The target is an ACB domain-containing protein from leotiomyceta.

Target sequence: MVTQSEAFKKAAEESKQLTSKPSNEDLLEIYALYKIGTGEDVEKAPAPGGKAKLKAWQKAVDDGITVEQAQEKYVAKVEEMKTTYGFDANKQPEAVGQE

Starting nanobody, numbered sequentially along the chain: EVQLVESGGGLVQAGDSLRLSCTASGRLDDLPYMAWFRQAPGKEREFVSVILPAFAVTDYADSVRGRFSISADSAKNTVYLQMNSLKPEDTAVYYCAVGDIDSIYDDRDPNSYDHWGQGTQVTVSS

Predicted starting complex, target first:
């Protein structure tokens, strides 16, 4: 069981409050950090889909990034992305299926 | 294999609203791009809207901006298109499309998307 820091949980919420679309490179980076930070095992992942996602995730694992380091790096990366792409703390992800 | 099923089309009057739904069956990738395109008779398929649900980021064609709203329910693998203030010019077959970060080189280009629904007809009369 992987414990997620409060900062990591907050950053995950804030990543949905950006005001413009991040580059694919930035999206792949935070994807990889999130998968490691939540304790997911790249070797046990059910077919993660495309090569770019798997490559980014596997590279971070091969670089020796630990769960704790991934959470810290994720928080830092989301803070950078808030500056680069804009951030609105009042933005709510659009709710769907609520009728 | 991902299969997409659209619903919600129909015949309405100018000024009316419709809500389209598209549900994906099968396994979607972790970072899907989910989009709506439309094709009017005699025209090429054109971009309407896209959402990247993992980050709640949306974009719209200029012709629908302010009138249409895209949203997603990732738990249900469903994308919605709320179409308000419909005009006769919005008459078209509306297609749902899904791609992912590995396939999308231009999220407004239909050739970037891997999976397509069969389409649902929207007809807006004067």
């Amino acid at each position: 069981m992987v414990t997620q820091s409060e900062a990591f949980k907050k950053a995950a919420e804030e990543s949905k409050q950006l005001t413009s679309k991040p580059s694919n490179e930035d999206l792949l980076e935070i994807y990889a950090l999130y998968k490691i930070g939540t304790g997911e095992d790249v070797e046990k992942a059910p077919a993660p889909g495309g090569k770019a996602k798997l490559k980014a995730w596997q590279k971070a694992v091969d670089d020796g990034i630990t769960v704790e380091q991934a959470q810290e790096k994720y928080v830092a990366k989301v803070e950078e992305m808030k500056t680069t792409y804009g951030f609105d703390a009042n933005k709510q992800p659009e709710a769907v299926g609520q009728e | 294999e991902v299969q997409l099923v659209e619903s919600g089309g129909g015949l309405v009057q100018a000024g009316d609203s419709l809500r389209l739904s598209c549900t994906a069956s099968g396994r979607l990738d972790d970072l899907p791009y989910m989009a709506w395109f439309r094709q009017a008779p005699g025209k090429e398929r054109e971009f309407v809207s896209v959402i990247l649900p993992a980050f709640a980021v949306t974009d719209y064609a200029d012709s629908v901006r302010g009138r249409f709203s895209i949203s997603a329910d990732s738990a249900k693998n469903t994308v919605y298109l709320q179409m308000n203030s419909l005009k006769p010019e919005d008459t078209a077959v509306y297609y749902c499309a899904v791609g992912d970060i590995d396939s999308i080189y231009d999220d407004r280009d239909p050739n970037s998307y891997d999976h397509w629904g069969q389409g649902t007809q929207v007809t807006v009369s004067s």

Every structure and binding effect described here was predicted by computation, not measured.

## Design 1

R27W in CDR1 and F55I in CDR2 strengthened the modelled interaction. Arg27 had rested against target Pro46, while tryptophan found no lasting partner. Phe55 had contacted target Ser15, Leu27 and Ile30; the smaller isoleucine kept Leu27 and reached Pro22, a suitably nonpolar pair. Binder Asp30 also gained a salt bridge to target Lys53. Either substitution could have helped, and both entered the template, the best design so far.

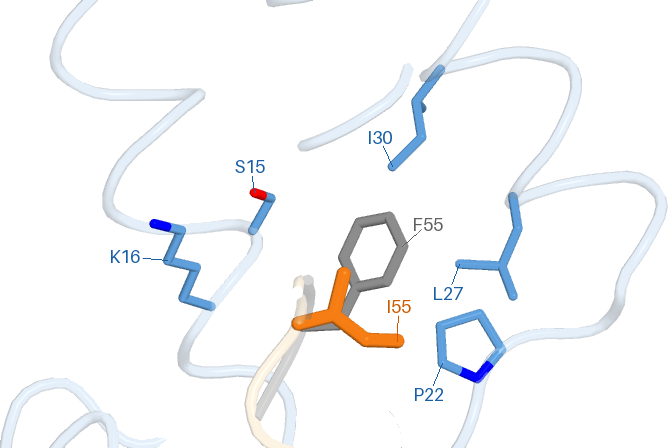
F55I near target Ser15, Pro22, Leu27 and Ile30, with the old side chain gray, the new one orange and target residues blue. Dashes in these pictures mark polar contacts in a single prediction; a bond that most other predictions lack is treated as absent in the text.

## Design 2

D100Q, I101V and D102V, all in CDR3, made a much poorer predicted binder, with no reliable placement on the target. In the template, Asp100 lay against target Gly49, Ile101 against Asn24, Leu27 and Leu28, and Asp102 hydrogen-bonded to the backbone of Lys51 and Ala52. Valine's side chain cannot make such bonds, one possible cause.

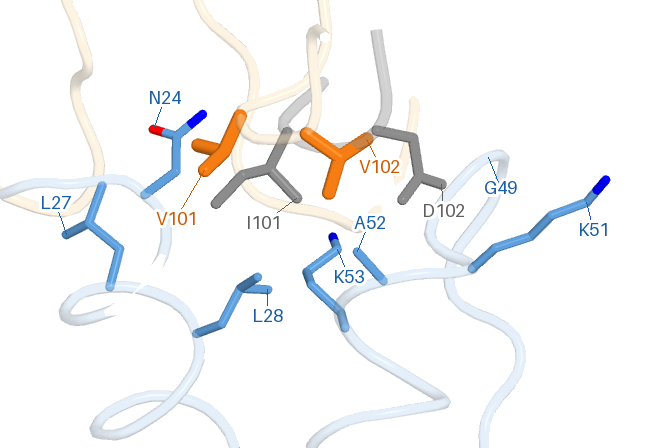
D102V and I101V laid onto the earlier pose, near target Leu27, Leu28, Lys51 and Ala52.

## Design 3

The calculation favored L52I and V57Y in CDR2. Leu52 had only grazed the target, whereas isoleucine settled against its Lys21. Tyrosine kept Val57's contact with that lysine and added neighboring Ser20. A lysine's hydrocarbon stem can support nonpolar and aromatic groups, which may explain the gain. Both substitutions were carried forward.

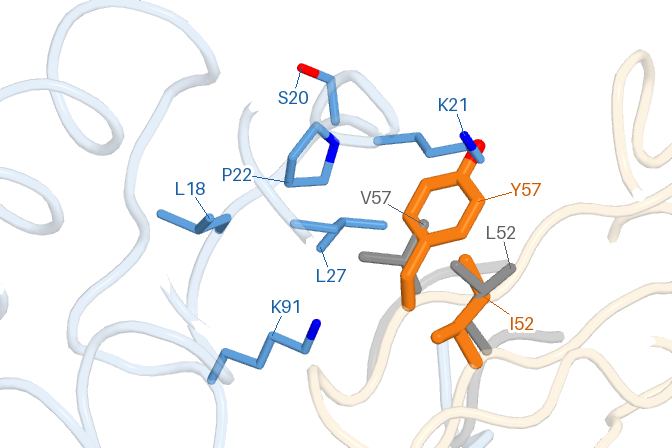
V57Y and L52I beside target Ser20, Lys21 and Leu27.

## Design 4

I101V with S103G in CDR3 was strongly disfavored, leaving the binder's position uncertain. Valine offered one carbon fewer to target Leu27 and Leu28. Ser103 had no stable contact to lose, but glycine may have loosened the loop.

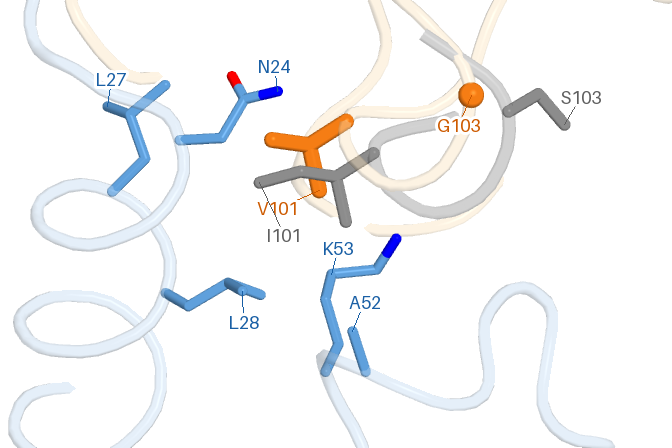
I101V and S103G with target Asn24, Leu27 and Leu28.

## Design 5

With Y33L in CDR1 and D100T and I101L in CDR3, the modelled interaction became far weaker, and no trustworthy pose emerged. Leucine lacked both Tyr33's ring, which lay on target Lys21, and its hydrogen bond to Asn24. Asp100 had only brushed target Gly50, while I101L reshaped a side chain fitted against the target's leucines.

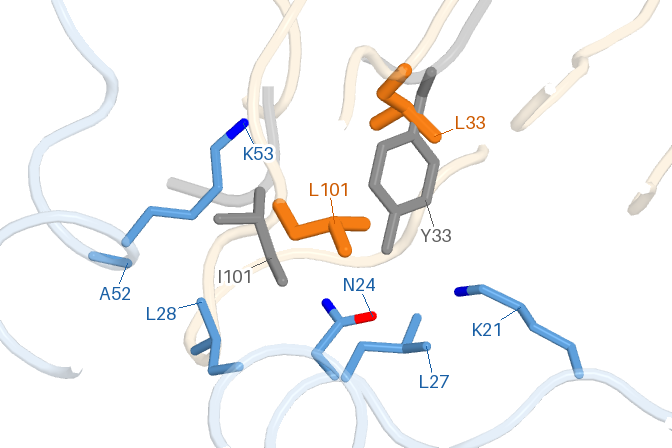
I101L and Y33L near target Lys21, Asn24, Leu27 and Leu28.

## Design 6

Two CDR1 substitutions, D29Y and Y33V, gave a much poorer predicted binder. Tyr29 traded a salt bridge with target Lys53 for contact with Gly49, and Val33 no longer held target Lys21 or Asn24. The binder shifted, and its Asp100 replaced Asp29 and Asp30 as Lys53's partner, evidently without making up the losses.

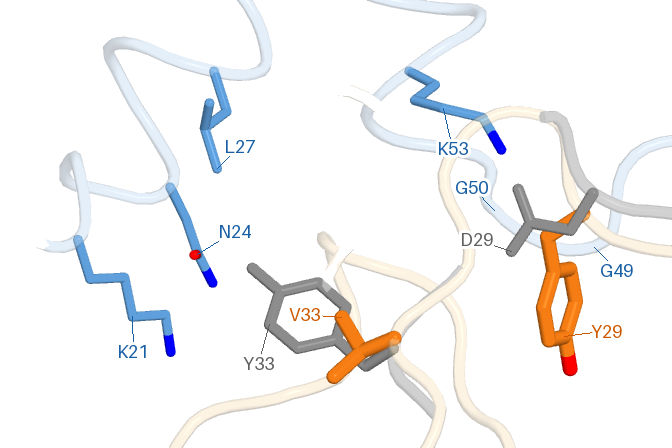
D29Y and Y33V with target Lys21, Asn24, Gly49 and Lys53.

## Design 7

Y57E in CDR2 and D102V in CDR3 were heavily disfavored, and the complex could not be modelled reliably. One removed the ring lying on target Ser20 and Lys21; the other removed the carboxylate that had bonded to the target's backbone at Lys51 and Ala52.

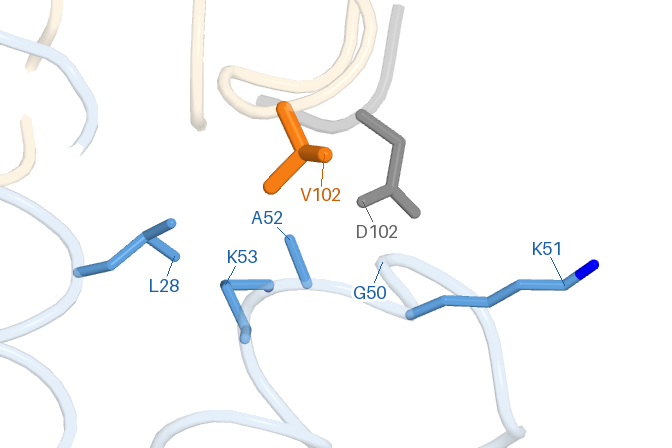
D102V laid onto the earlier pose, beside target Gly50, Lys51 and Ala52.

## Design 8

Pairing Y57T with I101V sharply weakened the modelled interaction and left no dependable pose. Both side chains shrank, presumably offering less surface to target Lys21 and to the Leu27–Leu28 patch, respectively.

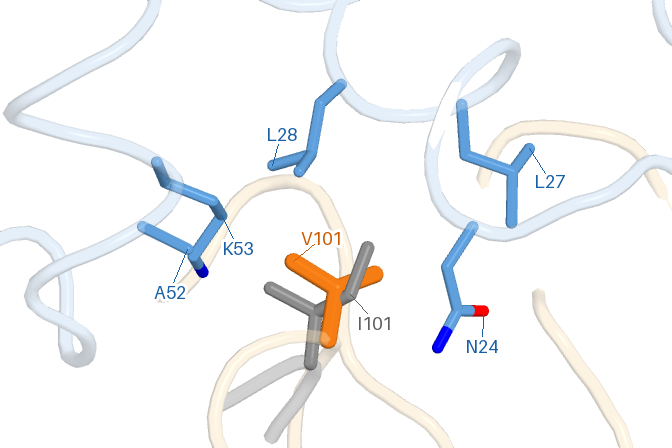
I101V against target Asn24, Leu27 and Leu28.

## Design 9

D30V in CDR1, with D102S and Y105T in CDR3, produced a far poorer predicted binder whose placement was unresolved. Asp30 had hydrogen-bonded to target Tyr31 and paired with Lys35 and Lys53, and Asp102 had gripped the target's backbone. Tyr105 had no regular partner. With two carboxylates removed together, neither could be singled out.

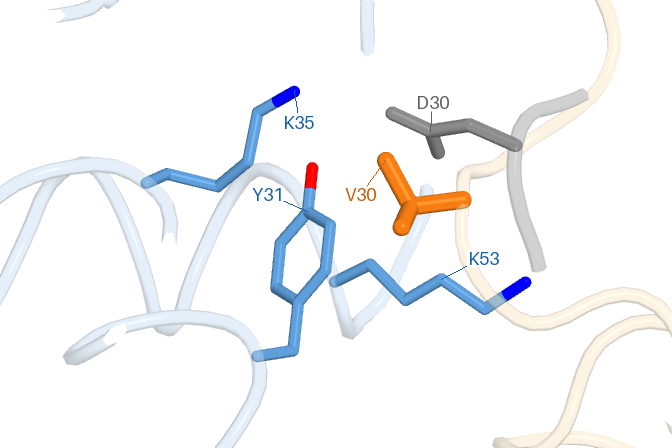
D30V near target Tyr31, Lys35 and Lys53.

## Design 10

Y33F, A54M and I104S, one in each CDR, made a better predicted binder and formed the next template. Ala54 had only skimmed target Lys16, but the longer methionine reached Tyr34, plausibly a useful nonpolar contact. Phe33 gave up target Lys21 and Asn24, and position 104 lost a backbone hydrogen bond to Asn24, so those contacts were dispensable here. Binder Asp29 took over from Asp30 in hydrogen-bonding to target Tyr31.

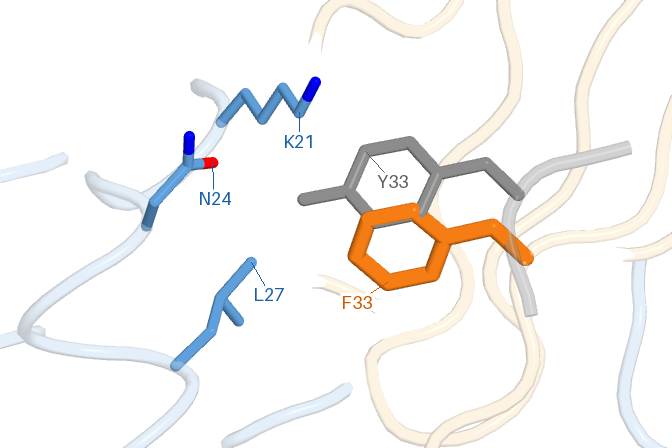
Y33F with target Lys21, Asn24 and Leu27.

## Design 11

The modelled interaction grew much weaker with D100L, Y105T and D107Q in CDR3. In this template, Asp100 paired with target Lys53 and Asp107 with Lys21, while Tyr105's backbone bonded to Asn24. All three replacements made only glancing contact, and binder Asp29 lost its salt bridge to target Lys35. Leaving these lysines with fewer acidic partners was probably costly.

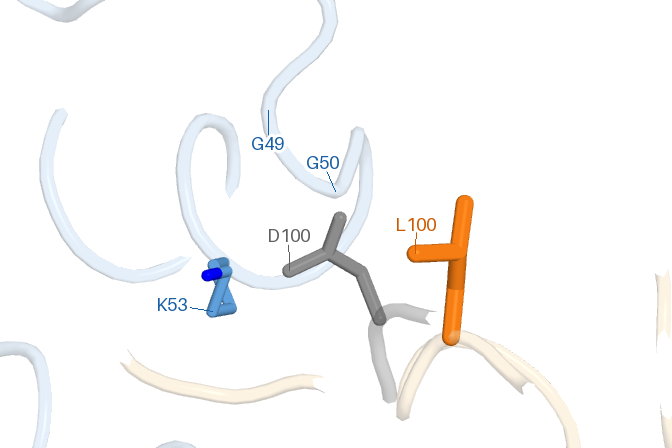
D100L beside target Gly49, Gly50 and Lys53.

## Design 12

Y57V, I101V and Y105D were disfavored. Val57 still touched target Lys21, but Val101 fell short of Leu27, and Asp105 lost Tyr105's backbone bond to Asn24. The binder stayed docked, so valine at 101 did not always abolish the pose.

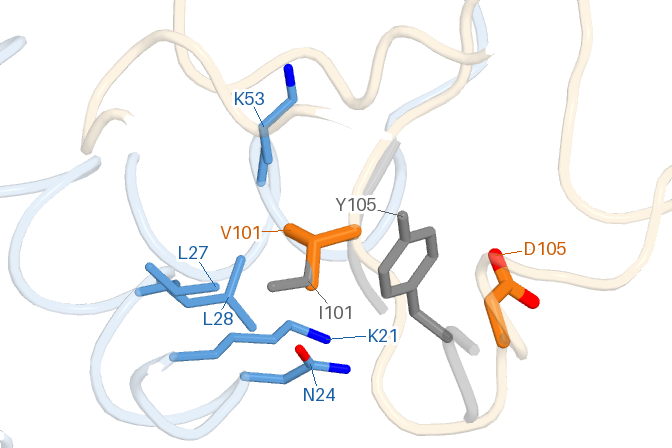
I101V and Y105D near target Asn24, Leu27 and Leu28.

## Design 13

Combining I55F with I101V and Y105D gave a poorer predicted binder. Phenylalanine again contacted target Ser15, Leu27 and Ile30, giving up Pro22. Val101 kept all of isoleucine's partners this time, while Asp105 again lost the bond to target Asn24. That shared loss might have contributed to both results.

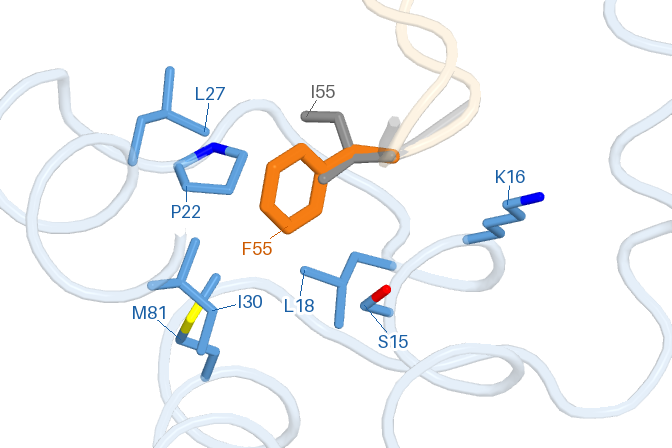
I55F among target Ser15, Pro22, Leu27 and Ile30.

## Design 14

I51L and I55E in CDR2 greatly weakened the modelled interaction. Position 51 moved from target Ala95 to Val96. Glu55 stayed against target Pro22 and Leu27, placing a charge on a nonpolar surface, where shedding water was probably expensive. Binder Asp29 also lost its hold on target Tyr31 and Lys35.

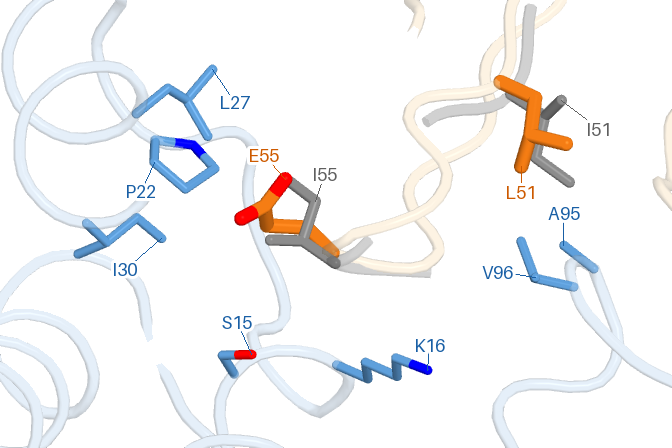
I55E and I51L with target Pro22, Leu27, Ala95 and Val96.

## Design 15

The calculation disfavored D102N and D114Y in CDR3. Position 102, which in this template bonded to target Asn24 through its own backbone, kept that bond, and position 114 remained marginal to target Gly49. Binder Asp30 lost packing while Trp27 and Met54 gained some, so the contacts gave no clear explanation.

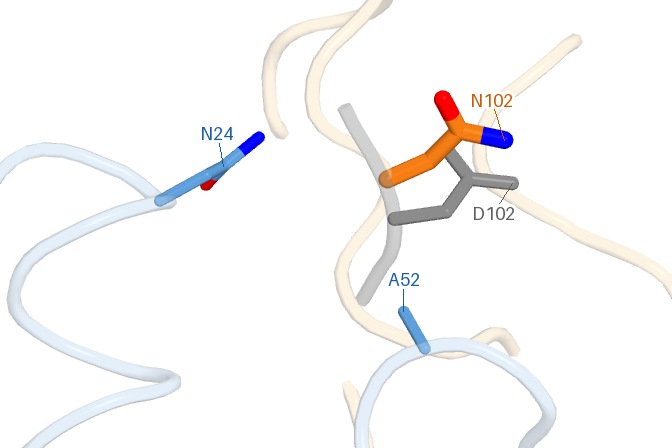
D102N near target Asn24 and Ala52.

## Design 16

D30V and P32Y in CDR1, with I52L in CDR2, yielded a better predicted binder, which became the template. Val30 kept contact with target Tyr31 and Tyr34, losing a salt bridge to Lys35 but also a likely repulsion from Glu40. Pro32 had been marginal, and Tyr32 found no stable partner. The restored Leu52 packed against target Leu27, while binder Phe33 gained Lys21 and Met54 gained Ile30. Fuller nonpolar packing may have outweighed the polar losses, which included Tyr105's bond to target Asn24. D30V had also appeared in design 9, so its context evidently mattered.

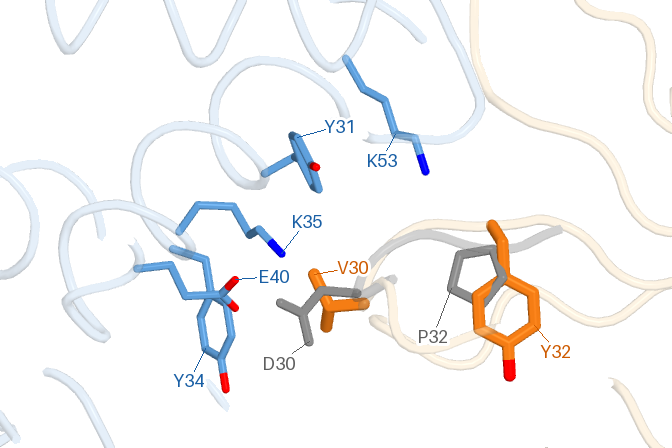
D30V and P32Y with target Tyr31, Tyr34, Lys35 and Glu40.

## Design 17

P53L and T58D in CDR2, plus D100S in CDR3, weakened the modelled interaction. Leu53 lost proline's contact with target Val96, and position 58 lost a faint one with Ala95. Ser100 could still hydrogen-bond to the target's backbone, at Gly49 instead of Gly50, but could not replace the salt bridge to Lys53.

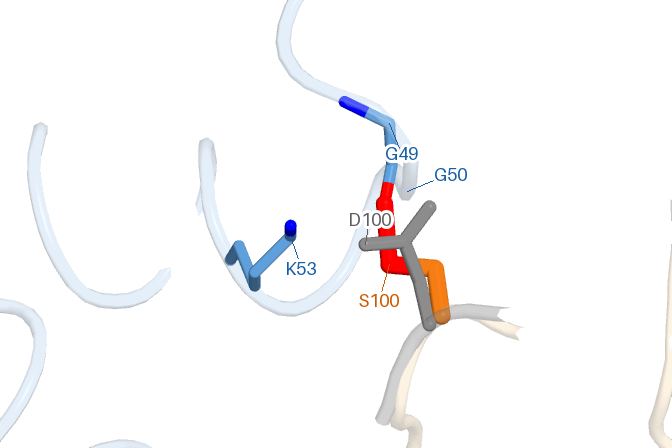
D100S beside target Gly49, Gly50 and Lys53.

## Design 18

A56S and Y57R in CDR2, with D107R in CDR3, were strongly disfavored. The binder shifted, and none of the three held the target. Ala56 had nestled against target Lys16 and Pro93, its backbone bonded to Lys91. Tyr57 and Asp107 had both engaged target Lys21, which two arginines would be expected to repel.

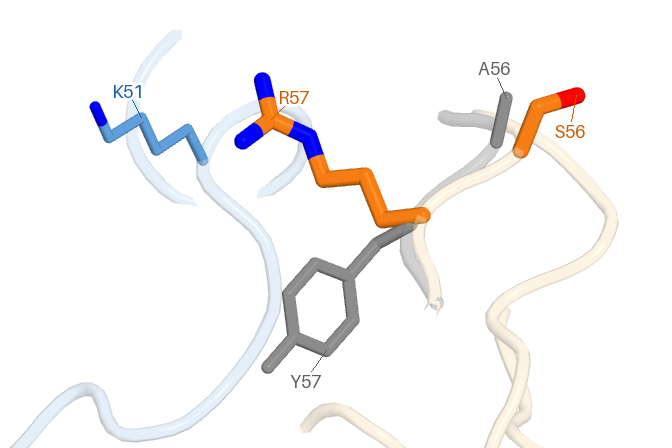
A56S and Y57R with target Lys51, the old binder laid onto the new pose.

## Design 19

D29T and L31Y in CDR1, with Y105S in CDR3, made a poorer predicted binder. Threonine lost Asp29's hydrogen bond to target Tyr31 and its salt bridges to Lys35 and Lys53, a plausible cause. The binder's new tyrosine traded target Leu27 for Lys35, and neighboring Val30 lost both target tyrosines. Position 105 remained peripheral.

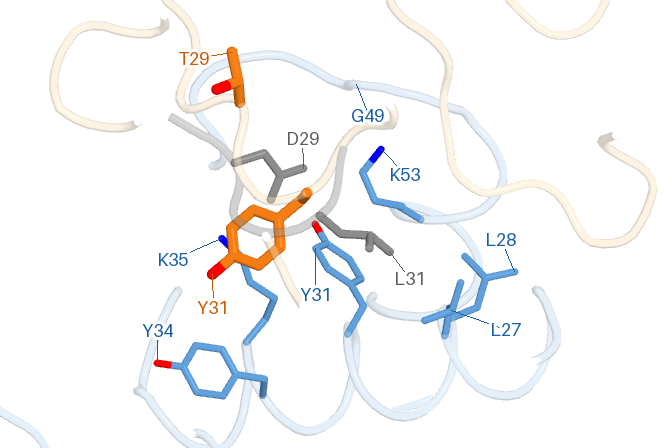
D29T and L31Y near target Leu27, Tyr31, Lys35 and Lys53.

## What the predictions favor

Design 16 was the best overall, a far better predicted binder than the start, with a confidently modelled interface. It carried R27W, D30V, P32Y, Y33F, A54M, F55I, V57Y and I104S.

Final sequence: EVQLVESGGGLVQAGDSLRLSCTASGWLDVLYFMAWFRQAPGKEREFVSVILPMIAYTDYADSVRGRFSISADSAKNTVYLQMNSLKPEDTAVYYCAVGDIDSSYDDRDPNSYDHWGQGTQVTVSS

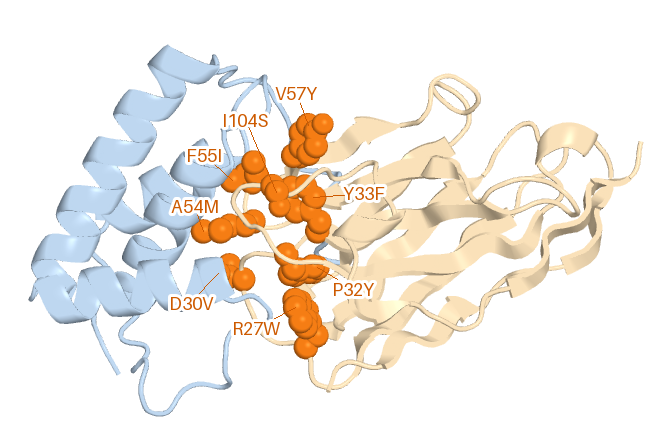
The final complex, with the target pale blue, the binder pale orange and side chains that differ from the start as orange spheres.

Because substitutions always came in groups, the lessons for single positions are inferences. The predictions favored nonpolar cover for the target's helical surface: binder Leu31, Leu52, Ile55 and Ile101 around Leu27, and Val30 and Met54 across Ile30, Tyr31 and Tyr34. Binder Ile51, Pro53 and Ala56, with framework Ser71 and Ala72, held the target's C-terminal loop.

The target's lysines were best met with acids and rings. Binder Asp29 paired with Lys35 and Lys53, Asp100 with Lys53, and Asp107 with Lys21, against which Phe33 and Tyr57 also lay. Every design that replaced one of those aspartates, Asp102 or Ile101 was disfavored, as was every one that removed the ring at 33 or 57. The predictions favored keeping these, while avoiding a charge at binder position 55 and positive side chains facing target Lys21.